Scientist: The surface this nanobody covers is a largely helical face of acyl carrier protein from Pseudomonadota, where hydrophobic side chains lie among acidic residues and arginines.

The target sequence is MSDTPIRDTVLRALGEAVPDADVGHLDPDRRLRDQLDYFDSIDFLNFVEGLHKAFNLDIPERDYPQLATLAGCIDYLQTRLAAR

The starting nanobody is QVQLVESGGGSVQAGGSLRLSCAASGSISSINIVGWFRQAPGKEREGVAALNVGSGRTYYANSVKGRFTVSLDNAKNTVYLQMNSLKPEDTALYYCAAEVDPERIGSFEKLFDYWGQGTQVTVSA

How do they meet?

Colleague: With each chain numbered sequentially, binder CDR1 and CDR2 cover the target from D40 to N46. In CDR3, binder F108 and L111 lie against target F44 and its neighbours, while the framework reaches target E49, E61 and R62. Every verdict on binding here comes from a prediction, and the structures too are computed rather than measured.

Scientist: Does Y59R+S107Y improve binding, or is it a liability?

Colleague: It's a predicted liability. In CDR2, binder Y59 rests on target I42, L45 and N46; arginine gives up I42 and forms a salt bridge with target E49. The new CDR3 tyrosine adds packing against target R31 and R33. These gains may not repay the loss of the ring at 59, though either substitution could be responsible.

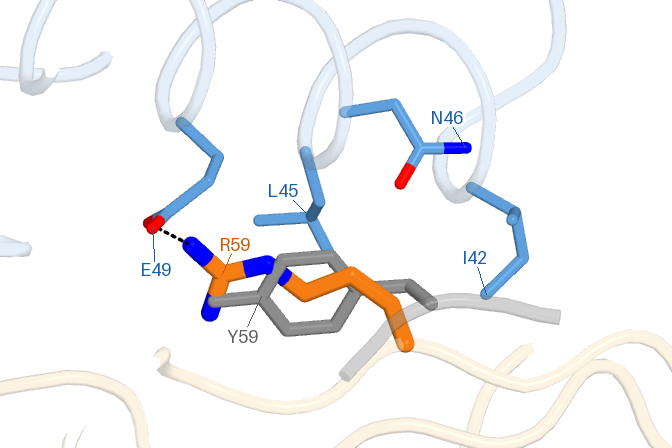
Y59R, with the old side chain gray, the new one orange, and target I42, L45, N46 and E49 blue. Only one of the repeated predictions is pictured each time, with dashes for its possible hydrogen bonds; the description keeps to bonds found in a majority of the models.

Scientist: Is I33Y+L51D predicted to be the better binder?

Colleague: No, predicted worse. Tyrosine in CDR1 loses the isoleucine's contact with target S41, and binder R57 and Y59 both come off target I42. Aspartate at CDR2 position 51 only grazes I42, as leucine does, but a charge there may disturb the loop's hydrophobic support.

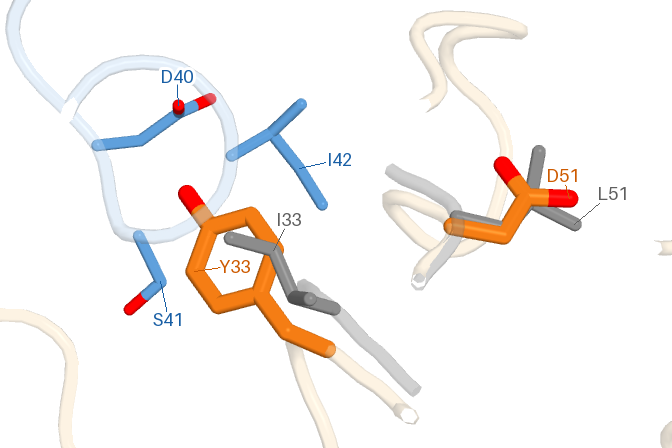
I33Y+L51D beside target D40, S41 and I42.

Scientist: What is the impact of I28T+E99K on binding strength?

Colleague: Predicted strength increases, and this candidate becomes the working design. Binder position 28 in CDR1 has no stable contact either way, and lysine in CDR3 drops the glutamate's hydrogen bond to target S41, which binder L111 now lies against. Reversing the charge near target D40 and D43 plausibly eases repulsion, but the substitutions aren't separated.

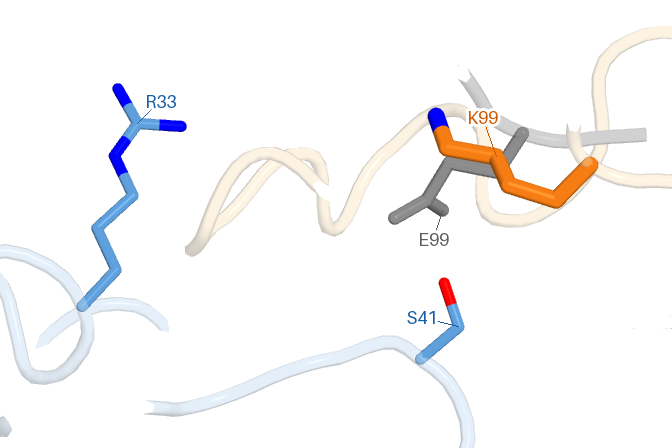
E99K with target R33 and S41.

Scientist: Does Y59W+G106P hurt binding?

Colleague: Yes, it's predicted to hurt. Tryptophan hydrogen-bonds to the backbone of target L45 but leaves I42, and CDR2 loses hydrogen bonds to target A17, D40 and N46. The larger ring may displace that loop. With proline in CDR3, a backbone hydrogen bond moves from target R33 to R31.

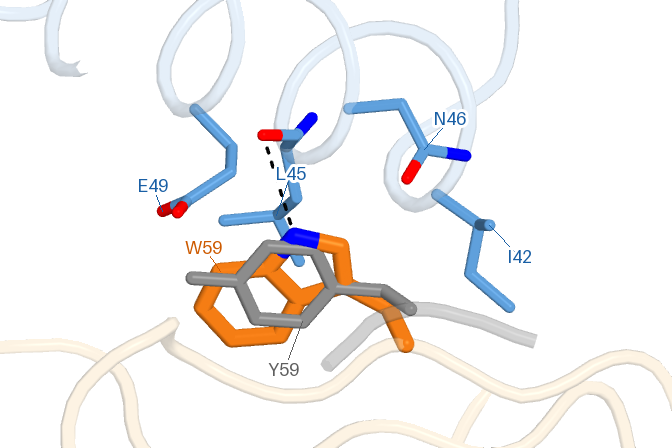
Y59W beside target I42, L45, N46 and E49.

Scientist: Is F108I+L111V an improvement or a liability?

Colleague: A large predicted liability. Isoleucine keeps target F39 and F44 but trades A68 for D40. Valine merely brushes target E61, whereas leucine covers S41, F44, L45 and Y64. Smaller, beta-branched side chains probably fill this hydrophobic patch poorly.

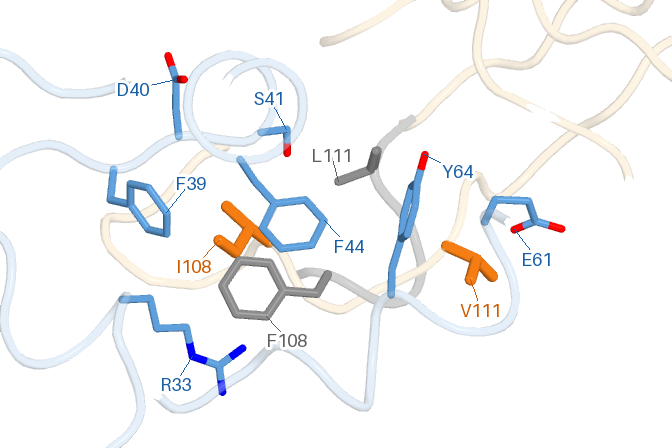
F108I+L111V among target F39, S41, F44, E61 and Y64.

Scientist: Is N32H+K110G expected to bind better?

Colleague: Yes, predicted better, so both join the working design. Neither old side chain holds a stable contact. Histidine in CDR1 now skims target Y38 and D40, and glycine in CDR3 skims target F44 and Y64. Binder L111 leaves target S41, but binder P102 and S107 gain backbone hydrogen bonds to target R33, and S107 also to R31. Glycine's flexibility may let the loop settle differently.

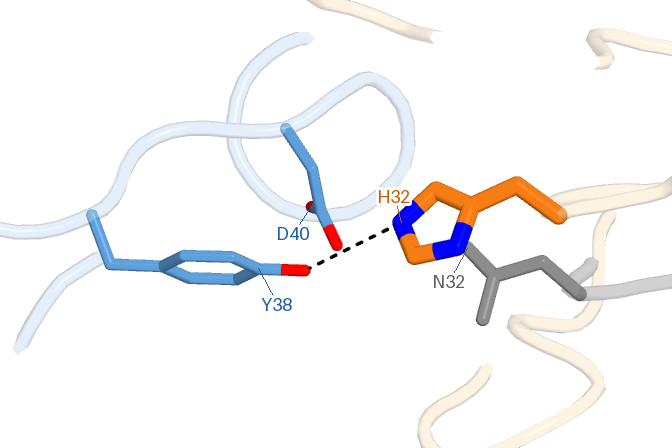
N32H beside target Y38 and D40.

Scientist: How does L51G+E103T affect binding strength?

Colleague: Computed strength decreases. Binder position 51 still grazes target I42, while threonine in CDR3 loses the glutamate's faint contact with target R33. Binder L111 regains packing, but the new backbone hydrogen bonds to target R31 and R33 disappear. Removing an acid near those arginines may loosen CDR3, and glycine may weaken CDR2's support.

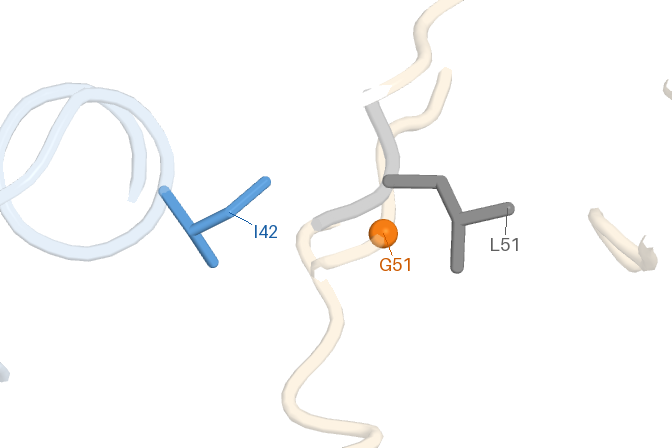
L51G beside target I42.

Scientist: Does K99Q+D101N hurt?

Colleague: Yes, predicted binding falls sharply. Glutamine, like lysine, only brushes target S41, and CDR3 position 101 has no stable contact either way. Yet the nanobody shifts, with binder I33 leaving target D40 and binder F37 leaving target E61. Local contacts don't explain this; the two charges may help shape or steer the loop.

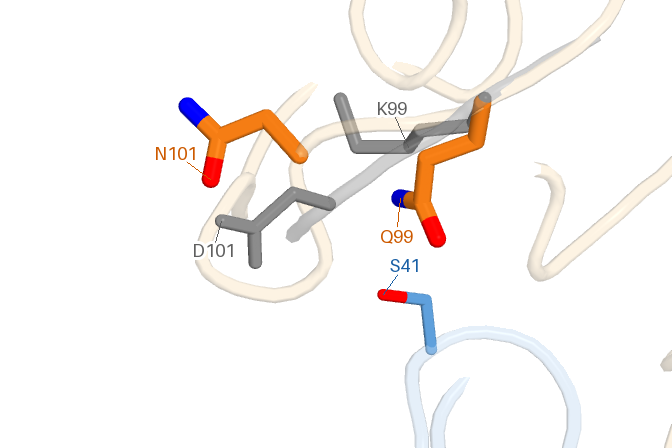
K99Q+D101N near target S41, with the old binder laid onto the new pose.

Scientist: Does K99Q+I105T help, or is it a liability?

Colleague: It's a severe liability in the prediction. Threonine in CDR3 picks up a faint contact with target R33, but the binder shifts again and its I33 leaves target D40 and S41. Both shifted candidates share K99Q, which suggests that the positive charge matters near this acidic surface.

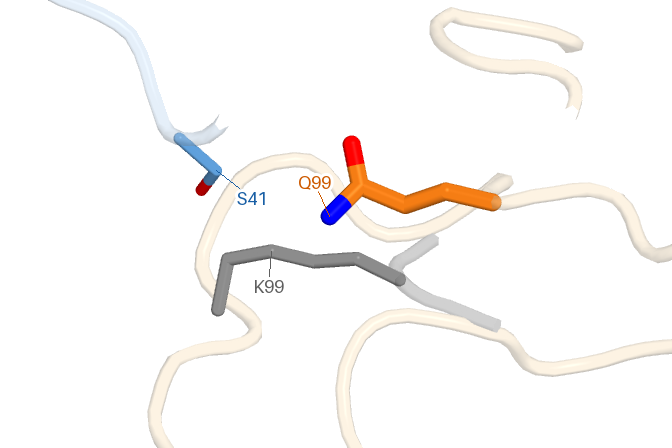
K99Q beside target S41.

Scientist: Is K99S+S107D predicted to bind better?

Colleague: No, far worse. Serine at 99 has no stable contact, and aspartate at 107 loses the backbone hydrogen bonds to target R31 and R33. The pose moves, taking binder F108 off target F44. This again fits a role for lysine, and shows that an acid placed near arginines need not pair with them.

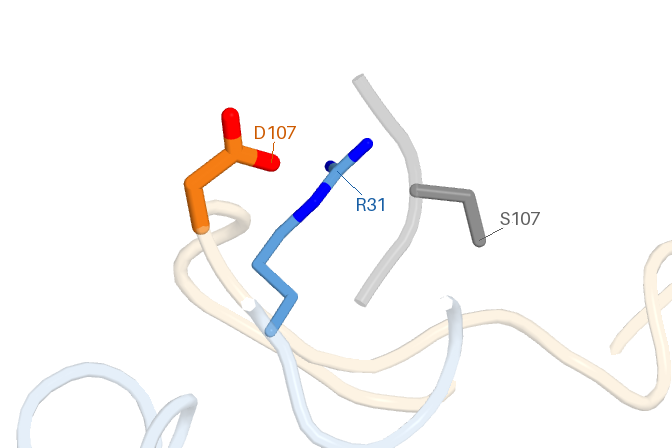
S107D near target R31, with the old binder laid onto the new pose.

Scientist: What does N52V+P102F do to binding strength?

Colleague: Modelled strength drops steeply. In CDR2, binder N52 hydrogen-bonds to target Y38 and D40; valine's side chain cannot, and leans on target I42 instead. Phenylalanine in CDR3 loses the proline's backbone hydrogen bond to target R33 and finds no stable partner. Added hydrophobicity seems a poor exchange for these polar links.

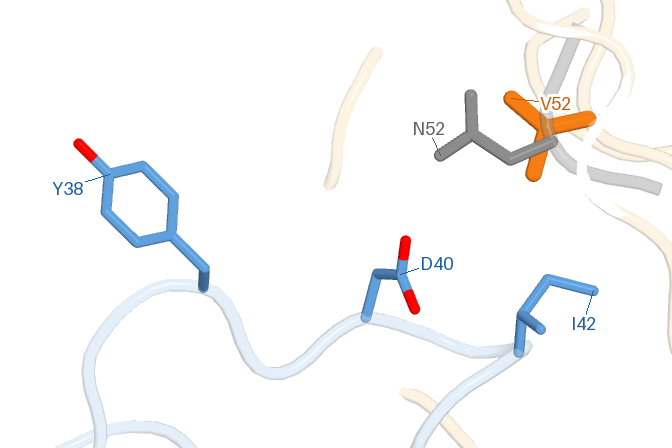
N52V with target Y38, D40 and I42.

Scientist: Does L51I+Y59R hurt binding?

Colleague: Yes, it's predicted to hurt greatly. No reliable placement of the binder emerges, so I can't describe new contacts. Both candidates carrying Y59R do worse, which suggests that the tyrosine's broad contact with target I42, L45 and N46 matters, although L51I may contribute.

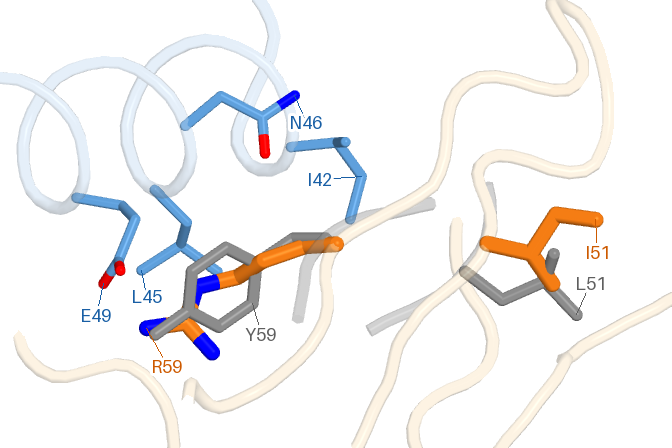
L51I+Y59R with target I42, L45, N46 and E49.

Scientist: Is H32W+R57K a gain or a liability?

Colleague: A major predicted liability. Lysine in CDR2 keeps the arginine's contacts with target I42 and D43 and adds a salt bridge to D40, while tryptophan only skims target D40 and S41. Binder I33 loses target D40, and binder S107 its hydrogen bond to target R31. Tryptophan may crowd CDR1, but the contacts hardly explain so large a fall.

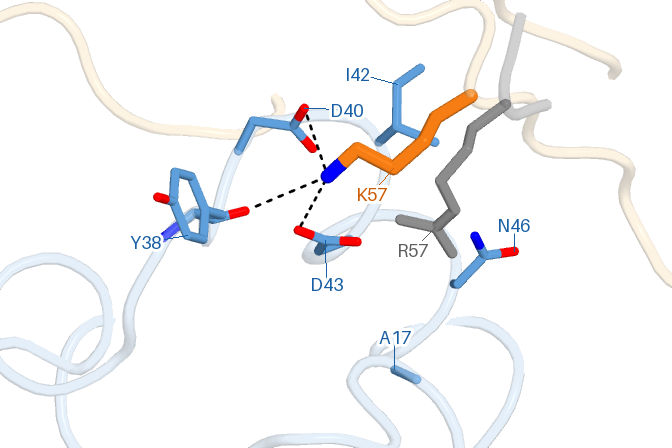
R57K beside target D40, I42 and D43.

Scientist: Is D101N+F108L the better binder in the prediction?

Colleague: No, it's predicted much worse. Binder F108 spans target F44, Y64, P65 and A68, and leucine retains only F44 and A68. Backbone hydrogen bonds to target R31 and R33 also go. An aromatic ring probably fits this patch better, though D101N, which makes no stable contact, could act through loop shape.

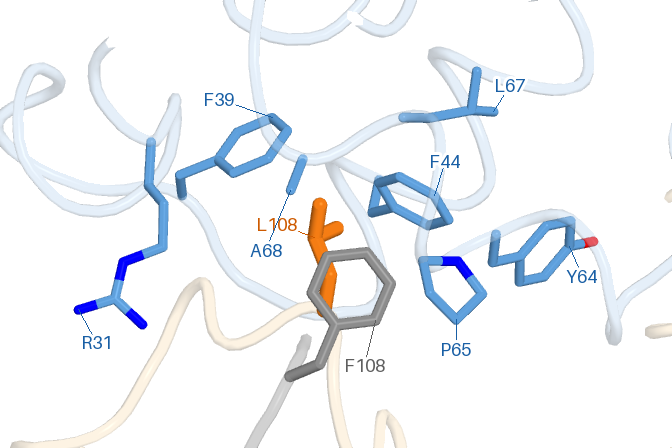
F108L among target F44, Y64, P65 and A68.

Scientist: What is the impact of A50M+Y59P?

Colleague: Expected binding strength decreases greatly, and the pose is too uncertain to read. In CDR2, binder A50 sits at the edge of target I42 and L45, where methionine may be too bulky. Proline removes both the tyrosine ring and a backbone hydrogen-bond donor, possibly distorting the strand.

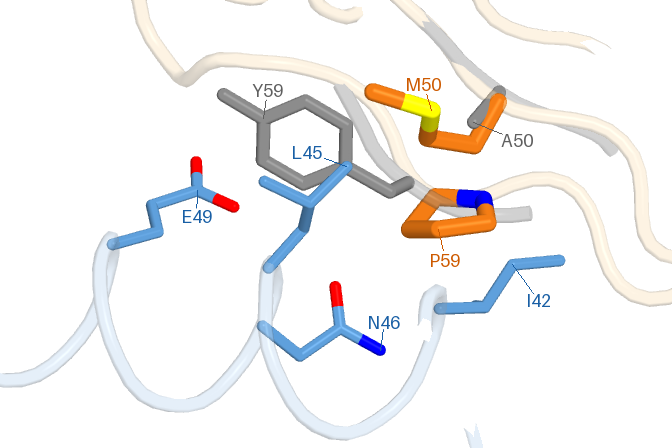
A50M+Y59P with target I42, L45, N46 and E49.

Scientist: Does E103D+I105T hurt binding?

Colleague: No, it's predicted to help, and both enter the working design. Where glutamate only grazes target R33, the shorter aspartate forms a salt bridge. Binder position 105 has no stable contact before or after, and binder S107 loses its hydrogen bond to target R31. A better-placed charge is a plausible reason, though threonine may share the credit.

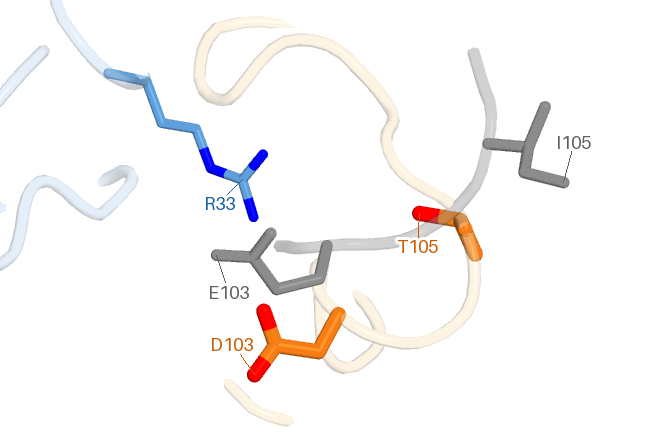
E103D+I105T beside target R33.

Scientist: Does G110Y+F112L improve binding, or is it a liability?

Colleague: It's a large computed liability. Tyrosine settles against target F39 and F44, but binder E109 loses those same partners. Leucine at CDR3 position 112 gives up the phenylalanine's hold on target S41 and L45. The new ring seems to compete for surface that is already covered.

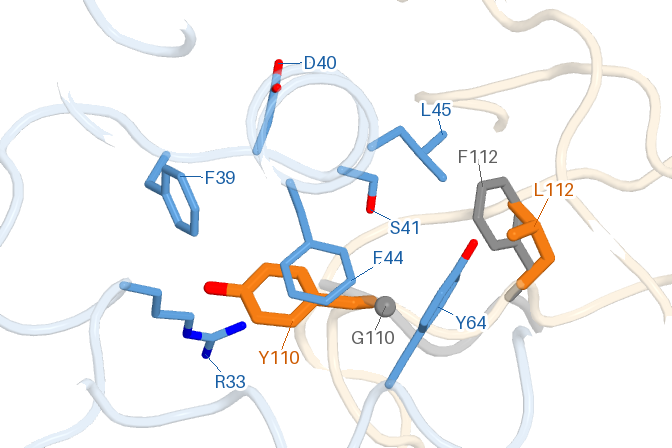
G110Y+F112L among target F39, S41, F44 and L45.

Scientist: Is S107L+F108L predicted to bind better?

Colleague: No, far worse. Leucine at 107 merely swaps a faint contact with target R31 for one with R33, while leucine at 108 loses the whole patch around target F44 and Y64. Framework contacts with target E61 and R62 go too. Every candidate replacing binder F108 fares badly, pointing to an anchoring role, though none changes it alone.

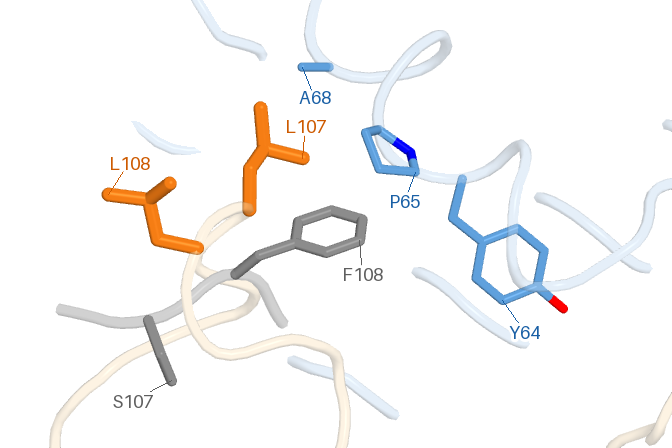
S107L+F108L near target Y64, P65 and A68, with the old binder laid onto the new pose.

Scientist: How does E109D+L111W change binding strength?

Colleague: Predicted strength decreases sharply. Binder E109 forms a salt bridge with target R31, lies along R33, F39, D40 and F44, and has a backbone hydrogen bond with S41. Aspartate keeps none of this, perhaps for lack of reach. Tryptophan replaces a leucine that by now has no stable contact, and only brushes target E61.

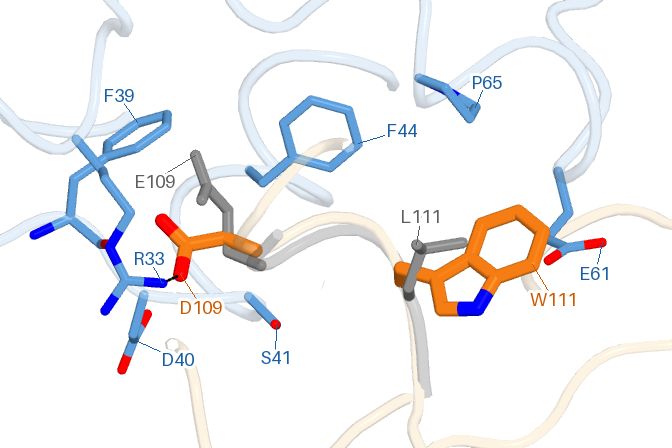
E109D+L111W among target R33, F39, D40, S41, F44 and E61.

Scientist: Which design is best overall?

Colleague: The one carrying I28T+N32H+E99K+E103D+I105T+K110G. It is predicted to bind far better than the start, with a confidently modelled interface.

Its sequence is QVQLVESGGGSVQAGGSLRLSCAASGSTSSIHIVGWFRQAPGKEREGVAALNVGSGRTYYANSVKGRFTVSLDNAKNTVYLQMNSLKPEDTALYYCAAKVDPDRTGSFEGLFDYWGQGTQVTVSA

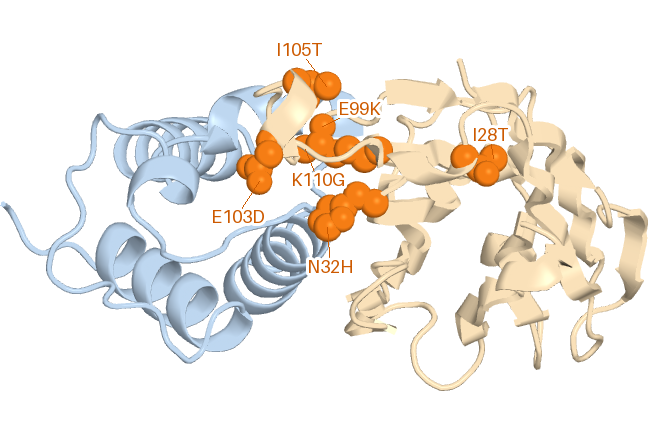
The whole final complex, with the target pale blue, the binder pale orange and side chains that differ from the start as orange spheres.

Scientist: What does this target want from a binder?

Colleague: The predictions favor aromatic cover for its hydrophobic surface: binder Y59 on target I42, L45 and N46, binder F108 on target F44, Y64, P65 and A68, and binder F112 on target S41 and L45. Binder I33 adds aliphatic packing across target D40, S41 and I42.

Around that core, they favor polar side chains of suitable length. Binder D103 pairs with target R33, binder E109 with target R31, and binder R57 with target D43, while binder H32 and N52 hydrogen-bond to target Y38 and D40 respectively. Framework E44 and R45 complement target R62 and E61. Lysine at binder 99 and glycine at 110 also appear useful despite little direct contact.

Because the substitutions come in pairs, these individual roles are inferences. Still, the predictions argue against replacing the three aromatic anchors, neutralizing binder K99, shortening E109, disturbing L51 or adding bulk at 32 and 110. They favor new contacts that leave the aromatic anchors in place.